Fitting a minibinder to the strands and helices of ABHD14B

A surface built from nonpolar strands and helices and bordered by polar loops poses a double problem. A binder has to cover the oily side chains with groups of matching shape, and it has to give any polar group it buries a partner in place of water. The site considered here is of this kind. It belongs to the putative protein-lysine deacylase ABHD14B from Carnivora, and the binder is a 65-residue miniprotein.

The target sequence is: MAGVEQHEGTIQVQQGQSLFFREARPGGGQAACFSVLLLHGIRFSSETWQNLGTLHSLAQAGYRAVAIDLPGLGRSKEAAAPAPIGELVPSSFLAAVVDALDLGPPVVISPSLSGMYSLPFLTAPGSQLRGYVPVAPICTDKINAADYASVKVPLCGRLRSPCHEQGRVHPGAFLTWGQGNQGVSSGRS

The starting binder is: SKYVKIIIIYKYKGKVRVMTAYLNPDGVIVEYDEYEVPSDISDNIEYDDDDDPEIIAVIIIVVEQ

All structures are computed, and the effect of each swap is inferred from a prediction rather than measured. Each step alters the best design so far, called the parent, and is judged against it.

At the start, the binder's first two strands lie against the target's Phe34, Leu58, Tyr63 and the stretch from Val133 to Ala136. Its fourth strand runs along the target's helical residues from Trp49 to Ala61, and an acidic binder loop meets the target's Ile42, Arg43 and Ser112.

The first step examines lysine 2 to glutamate, in the binder's first strand, where the lysine has no steady contact with the target. Predicted binding is diminished. The glutamate finds no partner either, and the binder shifts its position. The charge is reversed, but the contacts do not explain the loss.

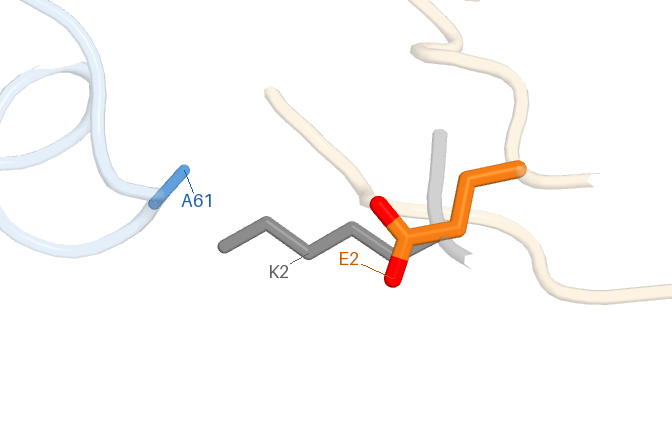
Lysine 2 to glutamate is shown with the target's Ala61, the old side chain in gray, the new one in orange and the target in blue. These views use one predicted model apiece and draw its polar contacts as dashes; some don't hold up in repeat predictions, and the text doesn't count them.

The next step combines tyrosine 32 to leucine with isoleucine 60 to alanine. The tyrosine, in the third strand, rests on the target's Phe174, and the isoleucine, in the fourth, on its Ser57 and Leu58. The modelled interface is plausibly far less stable afterward, and no reliable binding arrangement emerges. Both swaps remove nonpolar surface from a contact, so either or both could be responsible.

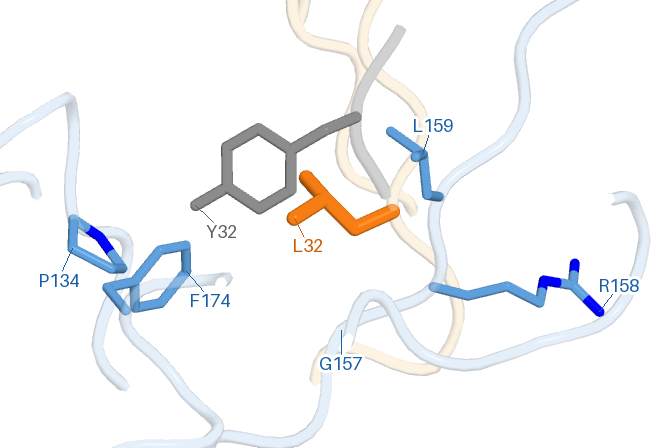
Tyrosine 32 to leucine, laid onto the parent's pose, is shown with the target's Pro134, Gly157, Arg158, Leu159 and Phe174.

Leucine 23 to serine changes a second-strand residue that leans on the target's Phe34. From what the model says, it likely diminishes binding greatly. The serine holds no steady contact and the binder moves, bringing its Ile29 onto the target's Val107 and its Asp33 into a salt bridge with the target's Arg158. These gains evidently fall short, probably because a small hydroxyl side chain cannot cover an aromatic ring as leucine does.

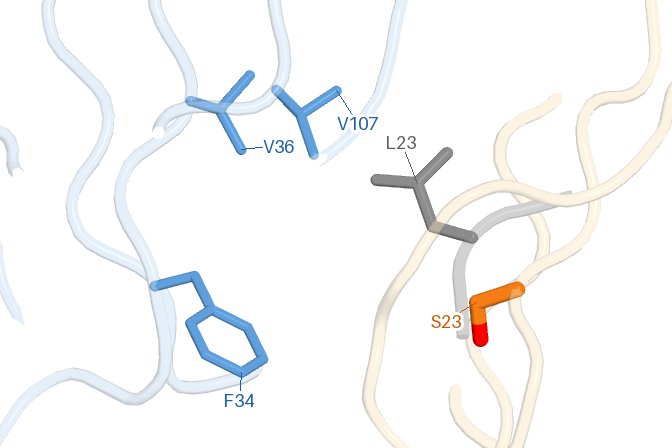
Leucine 23 to serine is shown with the target's Phe34, Val36 and Val107.

Valine 4 to glutamine comes together with isoleucine 56 to methionine. The first-strand valine sits against the target's Tyr63, while the fourth-strand isoleucine only grazes its Leu52. Compared with the parent, the pair produces much looser predicted binding, and the binder can no longer be placed with confidence. A polar amide may suit the Tyr63 contact poorly, and both swaps give up the beta-branching that favors strands, but their effects cannot be separated.

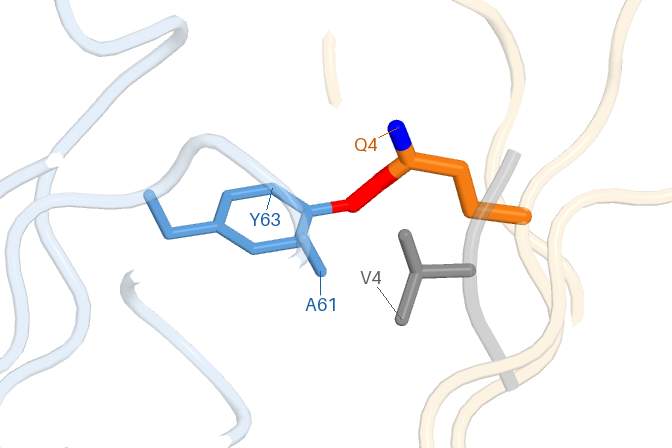
Valine 4 to glutamine is shown with the target's Ala61 and Tyr63.

Glutamate 31 to threonine replaces a third-strand residue with no lasting hold on the target. Swapped into the parent, it leaves predicted binding about the same, and the parent is retained. The binder shifts and the threonine brushes the target's Cys156 and Gly157, apparently too lightly to matter.

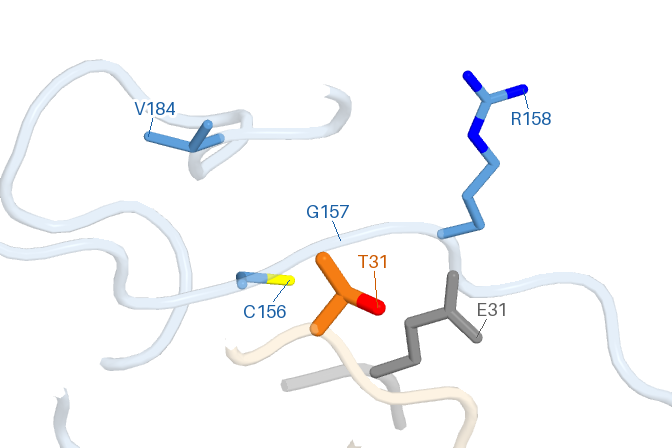
Glutamate 31 to threonine, with the old binder laid onto the new pose, is shown with the target's Cys156, Gly157, Arg158 and Val184.

Here glutamate 34 to lysine is examined along with alanine 57 to tyrosine. The third-strand glutamate has no steady partner, and the fourth-strand alanine just reaches the target's Leu52. Computed binding is diminished. The lysine remains unpaired, and the tyrosine, for all its size, still only skims Leu52. The binder's Val58 leaves the target's Trp49 as the pose changes, which may account for the decline, though neither swap can be singled out.

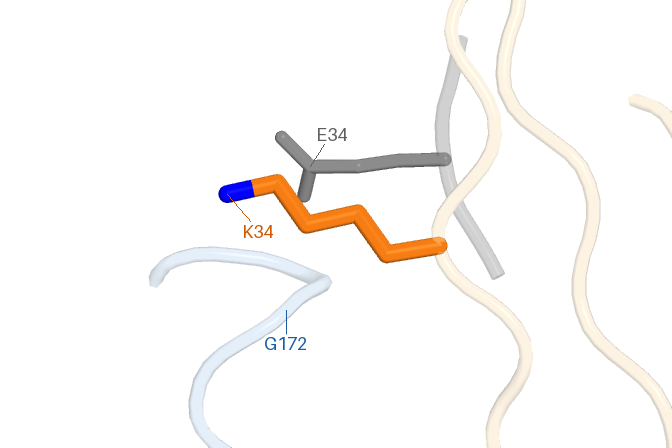
Glutamate 34 to lysine, with the old binder laid onto the new pose, is shown with the target's Gly172.

Another step pairs tyrosine 10 to histidine with isoleucine 55 to valine. The first-strand tyrosine covers the target's Val135, and the fourth-strand isoleucine nestles among its Trp49, Leu52 and Pro111. The predicted interface is plausibly much less stable. Both new residues keep the same partners in a shifted pose, so no lost partner explains the result. Histidine is smaller and more polar than tyrosine, and valine is a carbon shorter than isoleucine, so one or both may fill these nonpolar sites less well.

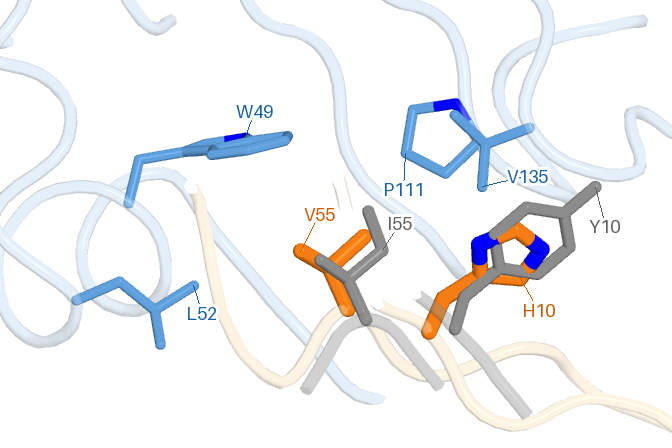
Isoleucine 55 to valine and tyrosine 10 to histidine are shown with the target's Trp49, Leu52, Pro111 and Val135.

Tyrosine 35 to arginine is joined by aspartate 52 to asparagine. The third-strand tyrosine makes no steady contact, whereas the aspartate, in the acidic loop, hydrogen-bonds to the target's Ser112 and the backbone of its Ile42. According to the model, these swaps likely diminish binding. The binder moves, the arginine engages nothing, and the asparagine keeps only a faint touch on the aspartate's partners. A neutral amide is a weaker acceptor than a carboxylate, which offers a reason, although the arginine may contribute.

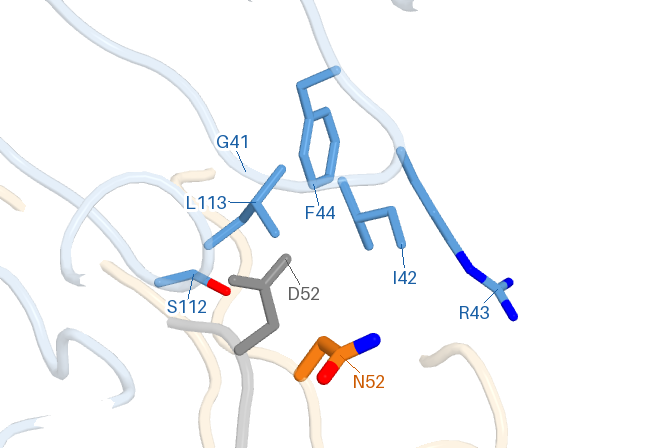
Aspartate 52 to asparagine is shown with the target's Gly41, Ile42, Arg43, Phe44, Ser112 and Leu113.

Glycine 27 to tryptophan and glutamate 34 to threonine come next. The glycine lies in a loop that grazes the target's Arg130, and the glutamate has no regular partner. Set against the parent, they produce roughly equivalent predicted binding and are not carried forward. Neither new side chain settles on the target, though a shift brings the binder's Pro25 onto the target's Cys33 and its Val30 onto the target's Val133. A large ring presumably adds little without a surface to lie on.

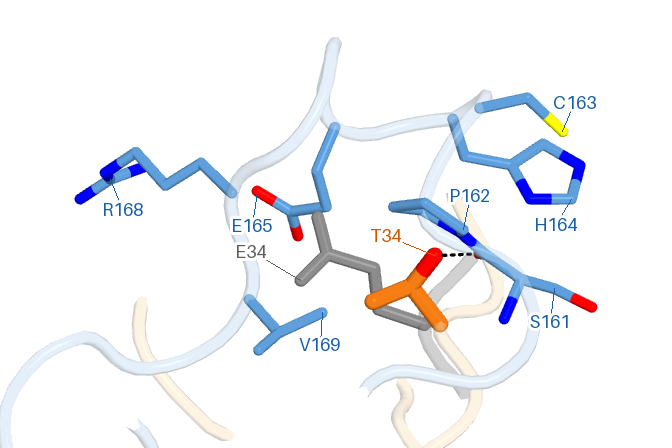
Glutamate 34 to threonine is shown with the target's Ser161, Pro162, Cys163, His164, Glu165, Arg168 and Val169.

Isoleucine 8 to valine accompanies aspartate 33 to serine. The first-strand isoleucine lightly touches the target's Ile109, Val133 and Val135, and the third-strand aspartate has no steady contact. Introduced into the parent, the swaps severely impair predicted binding, leaving no dependable pose. Such light contacts do not explain so large a loss. The isoleucine may fill space that valine cannot, or the aspartate may matter indirectly.

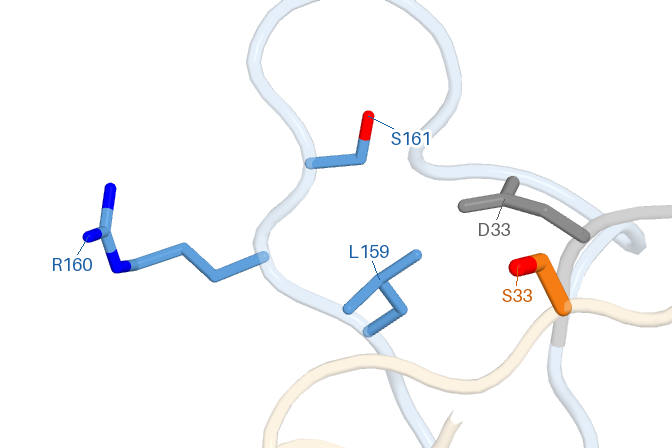
Aspartate 33 to serine is shown with the target's Leu159, Arg160 and Ser161.

This step examines glutamate 31 to glycine, again replacing the unpartnered third-strand glutamate. Predicted binding is enhanced, and the variant becomes the parent. The glycine just touches the target's Cys156 and Leu175, and in the shifted pose the binder's Tyr32 lies on the target's Cys156 and Gly157. Threonine removes the same charge without benefit, so the gain more likely comes from glycine's small size or backbone freedom, which may let the strand settle differently.

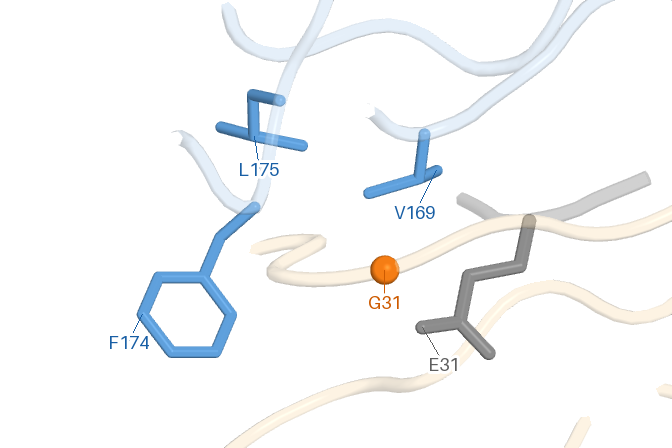
Glutamate 31 to glycine, with the old binder laid onto the new pose, is shown with the target's Val169, Phe174 and Leu175.

Tyrosine 32 to tryptophan is then combined with isoleucine 60 to valine. The tyrosine now rests on the target's Cys156 and Gly157, and the isoleucine on its Ser57 and Leu58. The computed interface is plausibly more stable, and this design becomes the parent. The tryptophan keeps the tyrosine's partners, extends to the target's Arg158 and Asn181, and hydrogen-bonds to the Asn181 backbone. The valine preserves the isoleucine's contacts, and a shift returns the binder's Ile6 to the target's Leu58. An indole offers both a broad face and a hydrogen-bond donor, making it an attractive explanation, but neither swap is tested alone.

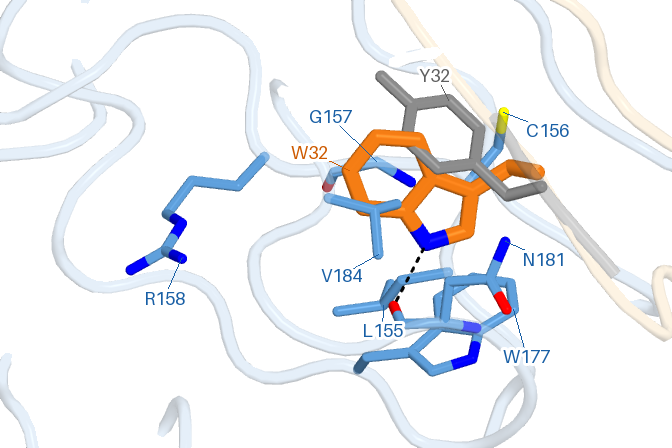
Tyrosine 32 to tryptophan is shown with the target's Leu155, Cys156, Gly157, Arg158, Trp177, Asn181 and Val184.

Glutamate 54 to proline alters the start of the fourth strand, where the glutamate lies against the target's Phe44. The model indicates that it likely diminishes binding. Proline keeps that contact, and the binder's Asp51 and Asp52 gain hydrogen bonds to the target's Ser112 and Ile42, respectively. However, the binder's Pro53 loses the target's Ser112 and Ala136, and its Lys13 comes near the like-charged Arg160 of the target. Consecutive prolines probably constrain the backbone in a way that pulls Pro53 from its seat.

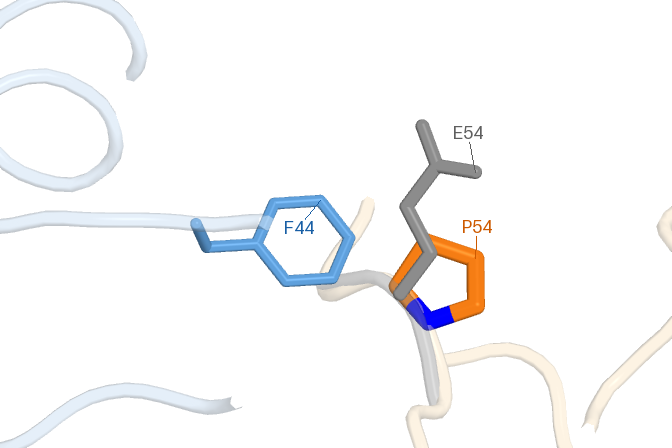
Glutamate 54 to proline is shown with the target's Phe44.

Valine 4 to leucine is paired with aspartate 52 to asparagine. In this parent the valine contacts the target's Tyr63, and the aspartate hydrogen-bonds to its Ser112. The combination produces far looser predicted binding. Both new residues keep those interactions, but the binder shifts, and its Ile6, Ile8 and Leu23 lose the target's Leu58, Ile109 and Tyr63, respectively. New contacts form from the binder's Leu23, Trp32 and Asp51 to the target's Val107, Leu175 and Ser112, in that order, but they apparently cannot offset the loosened first strand.

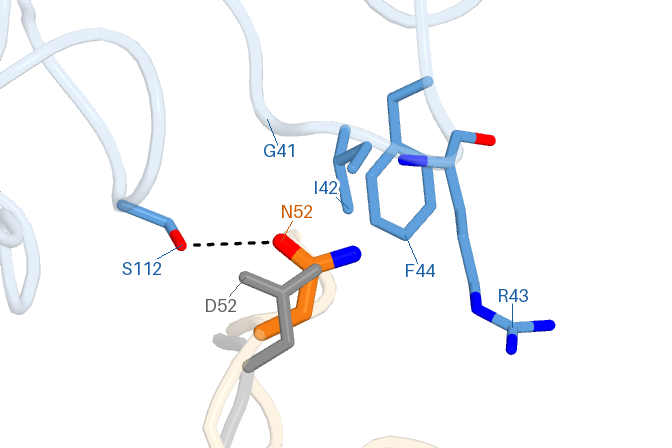
Aspartate 52 to asparagine is shown with the target's Gly41, Ile42, Arg43, Phe44 and Ser112.

Valine 4 to leucine is also made alone, replacing the same valine beside the target's Tyr63. Swapped into the parent, it impairs predicted binding, though less severely than the pair. Leucine still meets Tyr63, but the binder's Ile6 loses the target's Leu58, and its Leu23 moves from the target's Tyr63 to Phe34. The longer side chain seems to displace its neighbors. The milder decline also suggests that asparagine 52 carries a cost of its own in the pair.

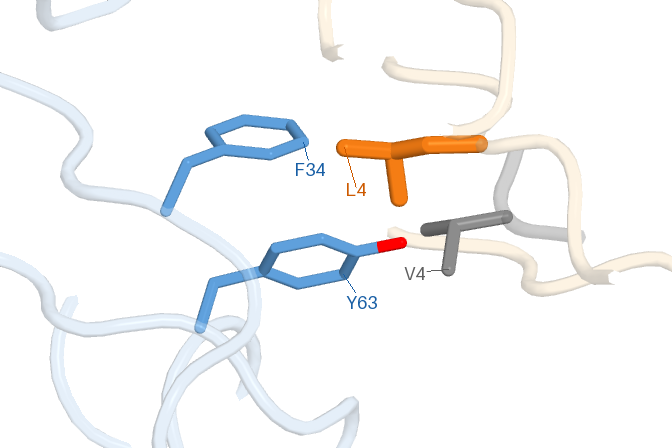
Valine 4 to leucine is shown with the target's Phe34 and Tyr63.

The best design overall carries glutamate 31 to glycine, tyrosine 32 to tryptophan and isoleucine 60 to valine. It is predicted to bind better than the starting design, with a confidently modelled interface.

Its sequence is: SKYVKIIIIYKYKGKVRVMTAYLNPDGVIVGWDEYEVPSDISDNIEYDDDDDPEIIAVIVIVVEQ

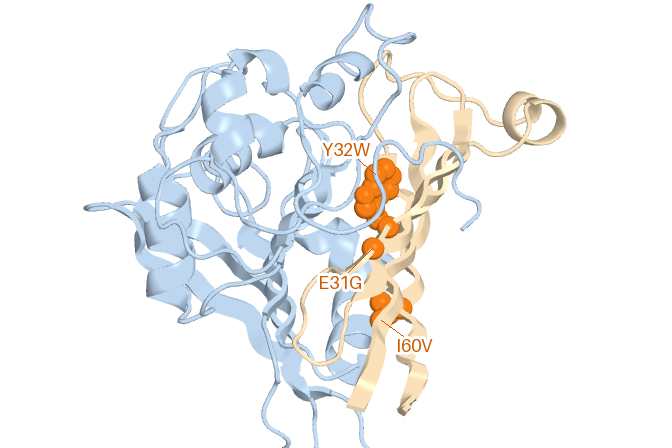
The whole final complex is shown with the target in pale blue, the binder in pale orange and the side chains that differ from the start as orange spheres.

For this target, the predictions favor closely fitted nonpolar side chains along the binder's strands. Position 4 suits a compact valine against the target's Tyr63, and position 23 needs a hydrophobic residue such as leucine near the target's Tyr63 and Phe34. The binder's Ile6, Ile8, Tyr10 and Ile55 cover the target's Leu58, Ile109, Val135 and Trp49, respectively, and are best left at full size, although the evidence for shrinking the last three comes from paired swaps and Ile6 is untested. In the third strand the predictions favor glycine at 31, followed by a tryptophan that reaches the target's loops from Cys156 to Arg158 and at Asn181, together with valine at 60 against the target's Ser57 and Leu58.

At the polar border, they favor keeping the binder's acidic loop, with Asp49 paired to the target's Arg43, Asp52 bonded to its Ser112 and Pro53 seated on its Val135 and Ala136. The changes to avoid are a small polar residue at 23, a longer side chain at 4, proline at 54, glutamate at 2 and probably a neutral amide at 52. Added bulk shows no predicted benefit where it finds no target surface to cover.